The target is a four helix bundle protein from Bacillales, or possibly one domain of it.

Target sequence: MKDPKTLEVSKRIRVFVHKCYEVTNKFPSLEKFELSSQLRRASSSIYLNLSEGNPSIYKKTYIKHLDSSICSGHEVRAIFDLILDLEYITLEEHEQLENEMKEIQYILTAIINKARREVVSGIV

Starting nanobody, numbered sequentially along the chain: EVKLVESGGGLVQPGGSLRLSCAASGSISRFQFMGWYRQTPGKQRDLVADIITVDLTIYGDSVKGRFTISRDNTKNTVYLQMNSLKPEDTAVYYCYGDTRSRKTYWGQGTQVTVSS

Predicted complex (target, then binder):
Amino acid sequence: MKDPKTLEVSKRIRVFVHKCYEVTNKFPSLEKFELSSQLRRASSSIYLNLSEGNPSIYKKTYIKHLDSSICSGHEVRAIFDLILDLEYITLEEHEQLENEMKEIQYILTAIINKARREVVSGIV
Amino acid sequence: EVKLVESGGGLVQPGGSLRLSCAASGSISRFQFMGWYRQTPGKQRDLVADIITVDLTIYGDSVKGRFTISRDNTKNTVYLQMNSLKPEDTAVYYCYGDTRSRKTYWGQGTQVTVSS
Repeated sequence: MKDPKTLEVSKRIRVFVHKCYEVTNKFPSLEKFELSSQLRRASSSIYLNLSEGNPSIYKKTYIKHLDSSICSGHEVRAIFDLILDLEYITLEEHEQLENEMKEIQYILTAIINKARREVVSGIV
Repeated sequence: EVKLVESGGGLVQPGGSLRLSCAASGSISRFQFMGWYRQTPGKQRDLVADIITVDLTIYGDSVKGRFTISRDNTKNTVYLQMNSLKPEDTAVYYCYGDTRSRKTYWGQGTQVTVSS
């Protein structure tokens, strides 16, 4: 990745994926193939979609992958709400996770908006 | 459908090493992530390691620093290098892969026994 913002958010997402895995260690064992699996799948999708949308090839494909990454972030936040309701995490833990996910999504939104402006203006 | 076949299990002394292999019948690039679980009798399967990309691998706390997961897309194989083995690492090790279409594939398991 050549874009400095993409490189920085990529590192932040990798750290966040590790955090999500740590959170699943707190779930009861009955969740190992349910909510644990869903959270691991959704959080890793954030990273994979960003990584696959290499902006040096096709700008419109990059935008599509960024959209998918943002959508995976909403799935993660929905899972955070559910595991709070099930009392697997505390309110304080939920707030920390939610805020980090929101910050990542904010950064991705800024990147996608920049990429969309470049497509409209004809910048590759 | 993809089939996953584990190999490389066996009996090893404490402190020893083993390398597990998980050969897929098709391209492993279709998997969103692949990894290893292990199970001891009477317990649930525990996550040992996941590989999402070469830059994003995750390990269970009890194996961190001793085990290394890797993949070879040309051989359609995932490896688990297990060093500094302990008796508590004794388990059946299952390879698994999770596709982007949310389908999970499991291998049949391979026994690892760490004993004097």

All structures and binding outcomes here were computed, and none was measured in an assay.

## Round 1: L56N

L56, in the binder's CDR2, rested against target R14, V17 and Y47. L56N was predicted to make the binder far inferior to the starting design and was dropped. No reliable pose emerged, probably because a small polar amide could not replace leucine on this partly hydrophobic patch.

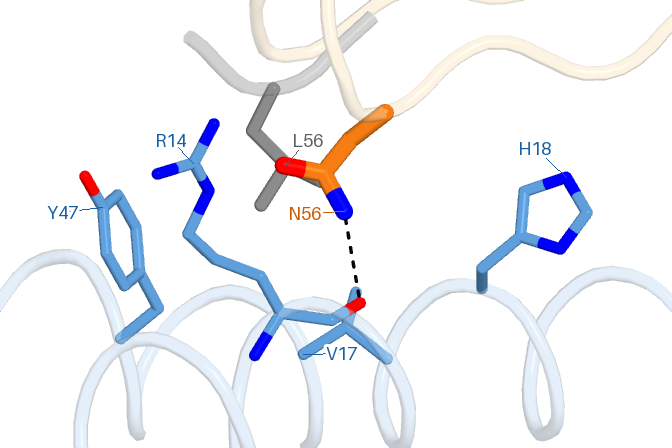
L56N near target R14, V17, H18 and Y47, with the old side chain gray, the new one orange and target residues blue. Dashes in these pictures mark polar contacts in a single prediction; the text counts only contacts that most of the models share.

## Round 2: D98E

D98, in CDR3, formed a salt bridge with target R41. Predicted affinity after D98E stood above that of the running best, and the substitution was kept. The longer glutamate only grazed R41, so the contacts did not explain the gain.

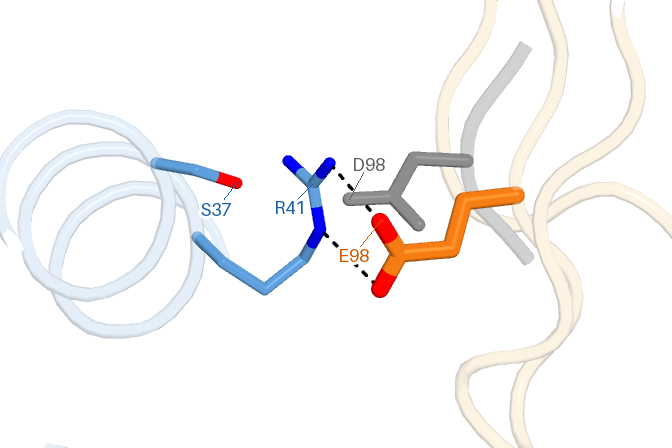
D98E with target S37 and R41.

## Round 3: I52S

I52, in CDR2, lay against target S44. With I52S, the complex was expected to form far less readily, and isoleucine stayed. The model could not place the variant with confidence, which suggested that serine lacked the nonpolar bulk needed here.

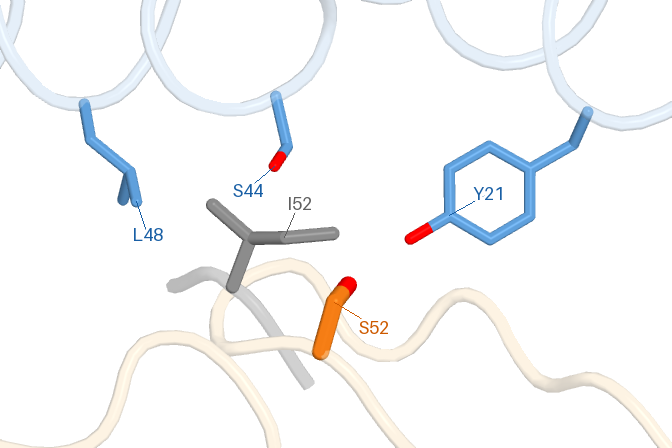
I52S with target Y21, S44 and L48.

## Round 4: Q32M+D55W+E98L

The binder's Q32, in CDR1, leaned on target L48, while D55 in CDR2 brushed target R14 and Y47, and E98 grazed R41. Q32M+D55W+E98L sharply reduced predicted binding and was discarded. No dependable pose was found. Removing acids near target arginines may have hurt, but no substitution could be blamed individually.

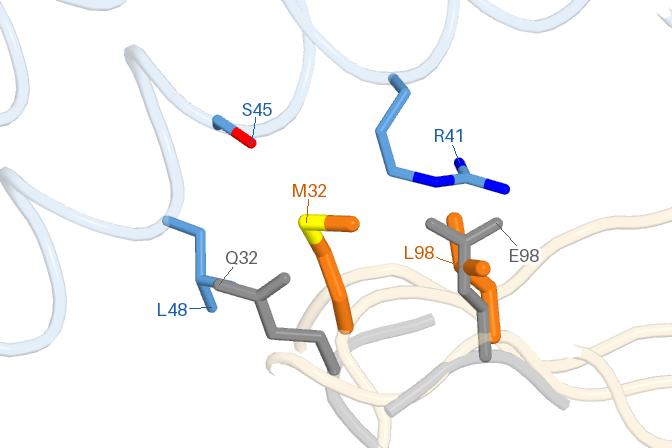
Q32M and E98L overlaid on the earlier design's pose, with target R41, S45 and L48.

## Round 5: R100H

R100, in CDR3, made a salt bridge with target E52. Against the running best, R100H lost heavily on predicted affinity and was set aside. Its pose was uncertain. Histidine, shorter and mostly neutral, probably could not sustain the charge pair.

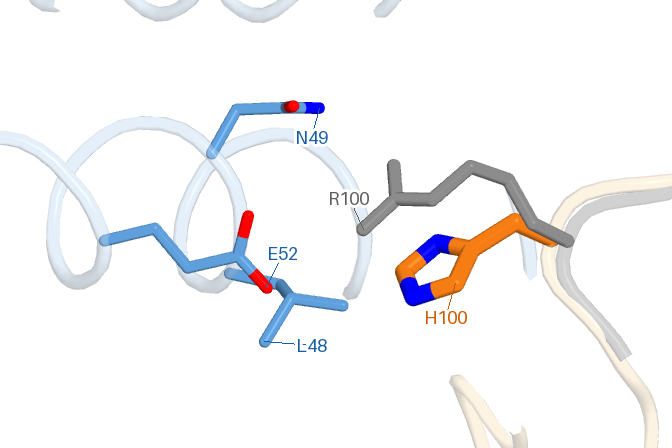
R100H with target L48, N49 and E52.

## Round 6: T53W

T53, in CDR2, sat against target Y47. With T53W installed, the nanobody was modelled as a far inferior binder, so threonine remained. No convincing pose resulted, perhaps because the large indole did not fit against the target helix.

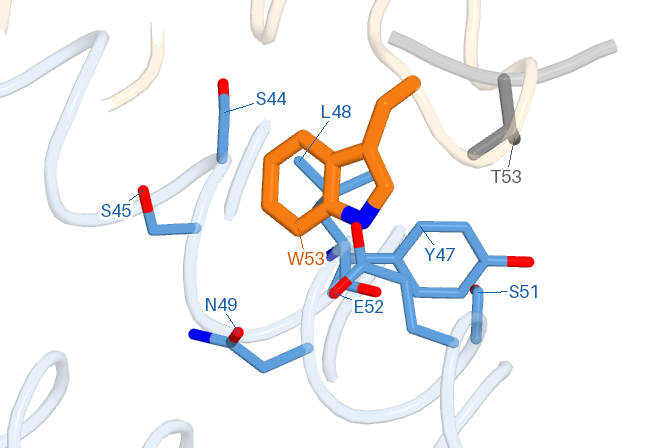
T53W overlaid on the earlier design's pose, with target residues including Y47, L48 and S51.

## Round 7: F33Q

The binder's F33, in CDR1, contacted target R41, S44 and L48. F33Q was predicted to make the binder superior to the running best and joined D98E. Glutamine hydrogen-bonded to target Y21 and S44, suggesting that an amide suited these hydroxyls better than a phenyl ring. Elsewhere, binder D55 gained a salt bridge with target R14 and a hydrogen bond to Y47, and binder R102 gained a backbone hydrogen bond with target R41.

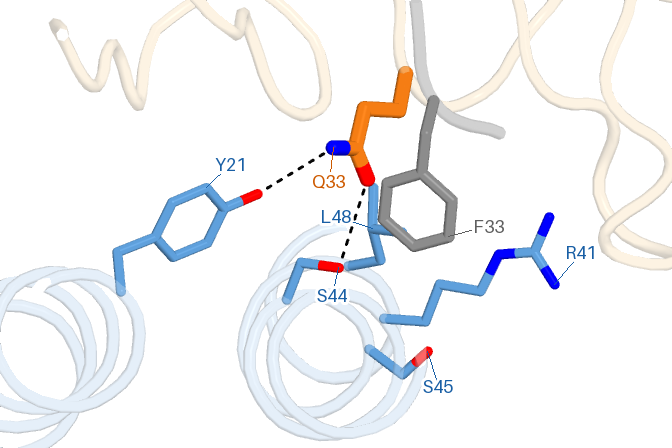
F33Q with target Y21, R41, S44, S45 and L48.

## Round 8: T104K

T104, in CDR3, hydrogen-bonded to target R41. Computed affinity after T104K stood far below that of the running best, and the variant was dropped. It had no reliable pose. In this background, trading a hydrogen-bond partner of R41 for a positive charge may have been costly.

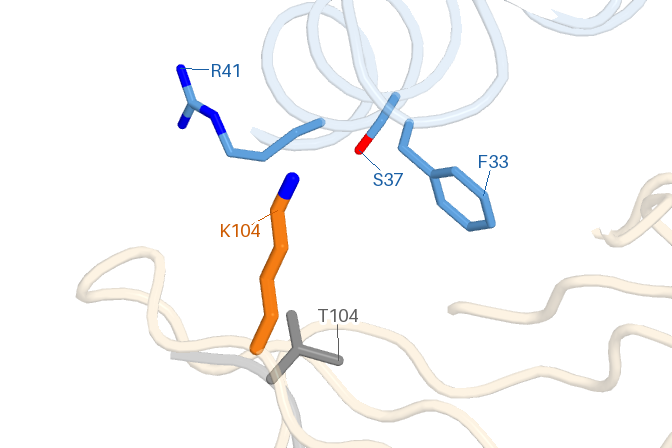
T104K with target F33, S37 and R41.

## Round 9: D50F

D50, in CDR2, lay against target Y21 and hydrogen-bonded to it. With D50F, the complex was expected to form much less readily, and aspartate stayed.

Phenylalanine contacted target Y21 and R40, but the pose shifted. Binder Y96 and E98 gained hydrogen bonds to target R40 and S37, respectively, while binder D61 came close to the like charge of target E22. Binder Q33 lost its bond to target S44, and the salt bridges from binder D46 to target K32 and binder D55 to target R14 broke. The bulky ring, unable to replace the hydrogen bond, probably displaced the nanobody.

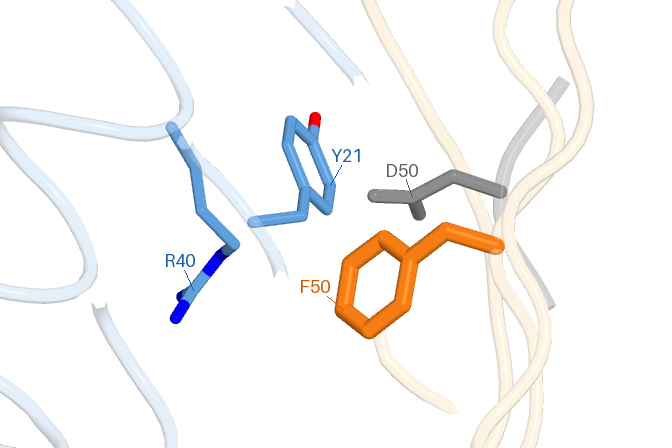
D50F with target Y21 and R40.

## Round 10: V54P

V54, in CDR2, had no lasting contact with the target. V54P reduced predicted binding relative to the running best and was not kept. Proline made no steady contact either, but the backbone hydrogen bond between binder R102 and target R41 disappeared. Any effect was presumably indirect, perhaps through loop shape.

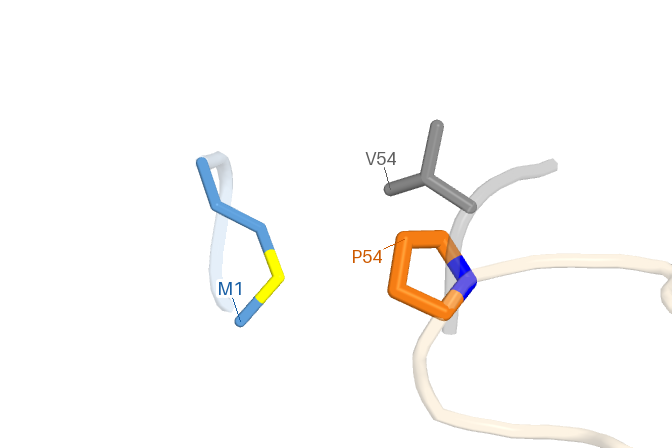
V54P with target M1.

## Round 11: D55S+R100A+R102S

Binder D55 held target R14 through a salt bridge and a backbone hydrogen bond, and also bonded to Y47. Binder R100 paired with target E52, while R102, also in CDR3, engaged target R41 and S45. D55S+R100A+R102S lost badly on predicted affinity and was discarded. The model found no trustworthy pose. Losing salt bridges in both loops was a likely cause, though the individual effects could not be separated.

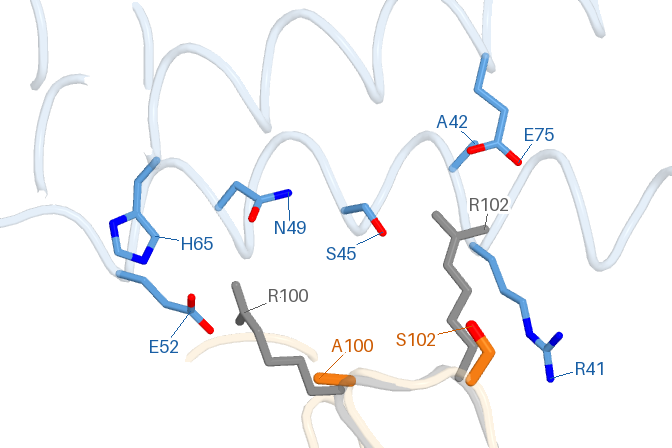
R100A and R102S overlaid on the earlier design's pose, with target residues including R41, S45, E52 and E75.

## Round 12: I52T

Binder I52 now rested on target S44 and L48. With I52T installed, the design was predicted to be a much poorer binder, and isoleucine was retained. The pose was again unresolved. Threonine preserved the branching but, like serine, was probably too small and polar.

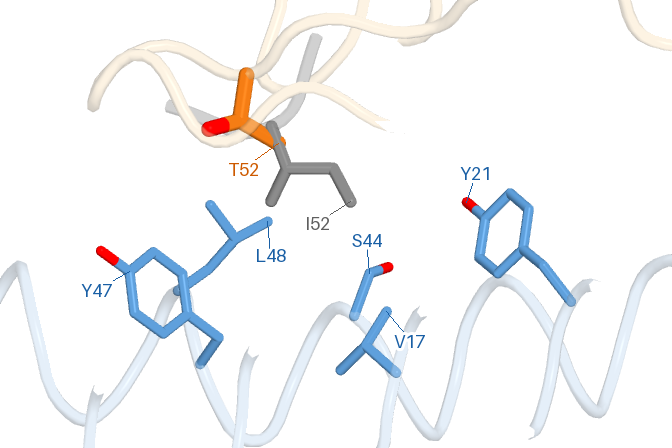
I52T with target V17, Y21, S44, Y47 and L48.

## Round 13: T53V

Binder T53 still lay against target Y47. T53V was predicted to leave the binder far inferior to the running best and was dropped. Valine contacted target L48 instead. Since it nearly matches threonine in shape, the hydroxyl may have mattered, a feature tryptophan also lacked.

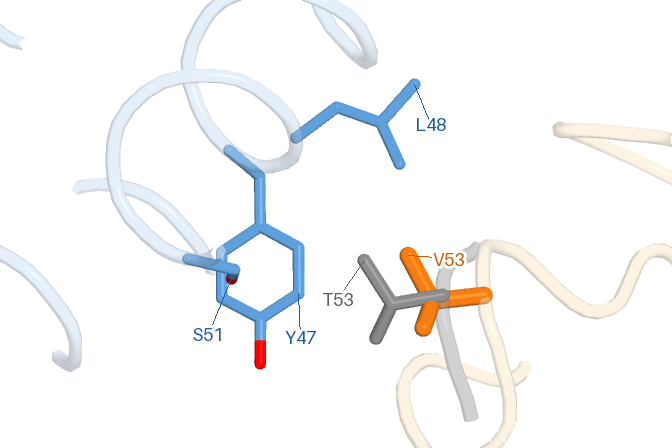
T53V with target Y47, L48 and S51.

## Round 14: L56K

Binder L56 still covered target R14, V17 and Y47. Modelled affinity after L56K fell far below that of the running best, so leucine stayed. No clear pose emerged. As with asparagine, hydrophobic packing was probably lost, and lysine also brought a like charge near target R14.

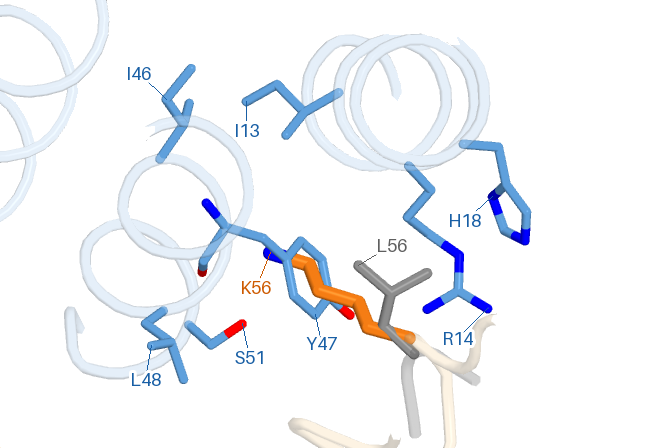
L56K overlaid on the earlier design's pose, with target residues including R14, H18 and Y47.

## Round 15: V54P+E98D+T104K

Binder V54 had no steady target contact, E98 by now formed a salt bridge with target R41, and T104 hydrogen-bonded to the same arginine. With V54P+E98D+T104K, the complex was expected to form more readily. This became the running best, retaining F33Q and undoing D98E.

P54 stayed clear of the target, D98 kept the salt bridge, and K104 hydrogen-bonded to target S37. Binder Q32 gained hydrogen bonds to target R41 and S45, and binder T99 a backbone bond with R41. Binder D55 lost its backbone bond with target R14, and R102 its hydrogen bonds with R41 and S45. V54P and T104K had each lowered predicted binding alone, so their effects apparently depended on context, and no single substitution could take the credit.

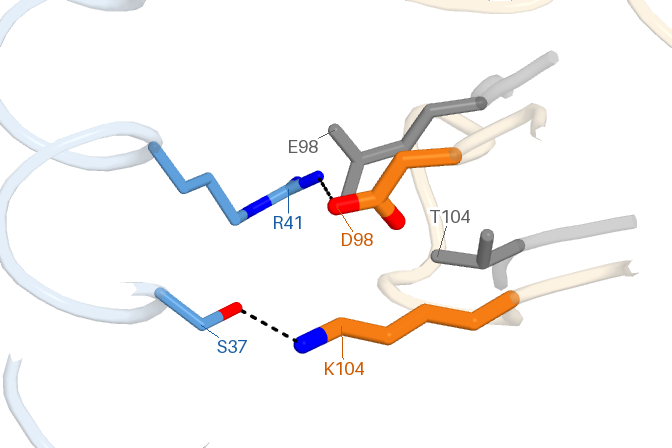
E98D and T104K with target S37 and R41.

## Round 16: I52F

Binder I52 continued to touch target S44 and L48. I52F reduced computed binding, though less severely than the small polar replacements had, and was not kept. Phenylalanine preserved that packing, while binder T53 gained a hydrogen bond to target Y47 and D55 settled against target R14. However, binder Q32 lost its bonds to target R41 and S45, and Q33 its bond to Y21. The larger ring may have nudged CDR1 out of position.

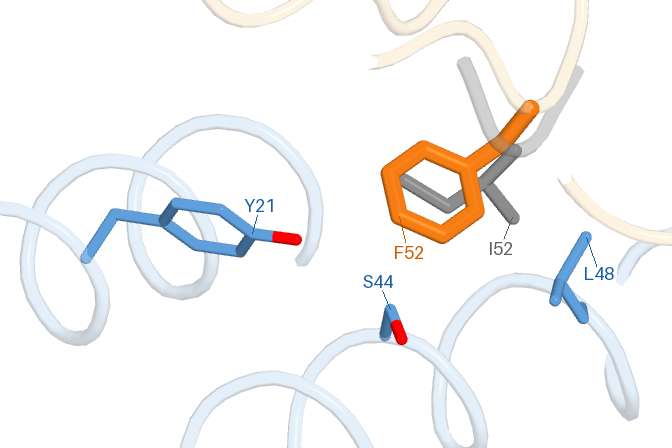
I52F with target Y21, S44 and L48.

## Round 17: K104R

Binder K104 hydrogen-bonded to target S37. Against the running best, K104R won on predicted affinity and was kept. Arginine made no persistent target contact, so the reason was unclear. Elsewhere, binder Q32 exchanged its hydrogen bond to target S45 for one to E52, and binder R102 regained S45. Binder Q33 lost its bond to target Y21, and binder R100 a backbone bond with target R41.

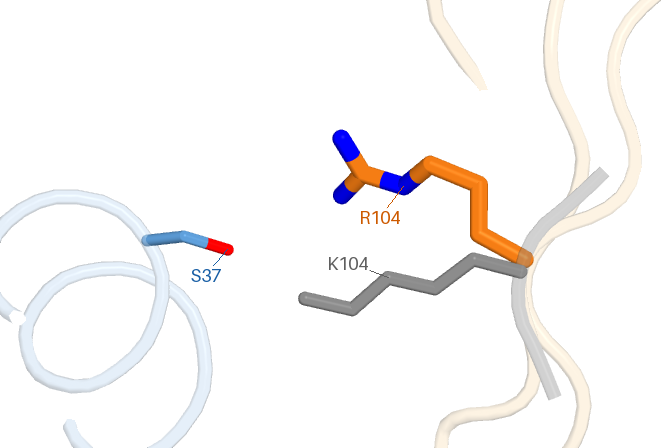
K104R with target S37.

## What the predictions favored

The best design overall carried F33Q+V54P+T104R relative to the start. It was predicted to bind far better, with a confidently modelled interface.

Final sequence: EVKLVESGGGLVQPGGSLRLSCAASGSISRFQQMGWYRQTPGKQRDLVADIITPDLTIYGDSVKGRFTISRDNTKNTVYLQMNSLKPEDTAVYYCYGDTRSRKRYWGQGTQVTVSS

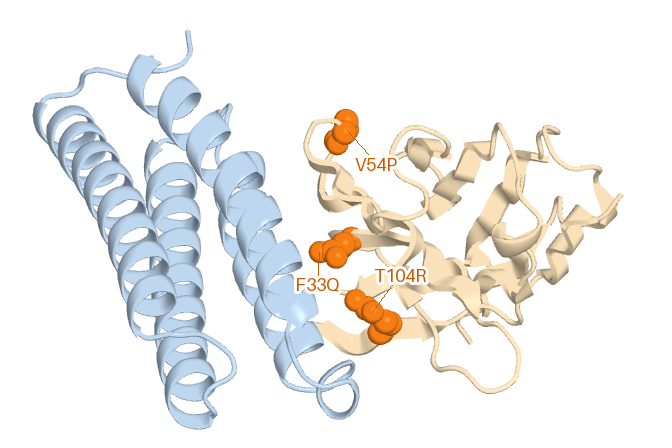
The final complex, with the target pale blue, the binder pale orange and side chains differing from the start as orange spheres.

In CDR2, the predictions favored medium-sized aliphatic side chains: I52 against target S44 and L48, and L56 against target R14, V17 and Y47. They also favored small polar residues beside the target's tyrosines, with D50 at Y21 and T53 at Y47. Binder L47 and I58 added packing on Y21 but were never varied.

Complementary charges surrounded this core. Binder D46, D55 and D98 paired with target K32, R14 and R41, respectively, and binder R100 and R102 with target E52 and E75. Of these, the case for arginine at 100 was the most direct. In CDR1, glutamine at 33 was preferred to phenylalanine and bonded to target S44, while binder Q32 reached target R41 and E52.

The predictions argued against polar residues at binder positions 52 and 56, aromatic rings at 50, 52 and 53, valine at 53, and stripping away the paired charges. Positions 54, 98 and 104 were best judged together, since proline at 54 and a basic residue at 104 were favored only in combination with D98.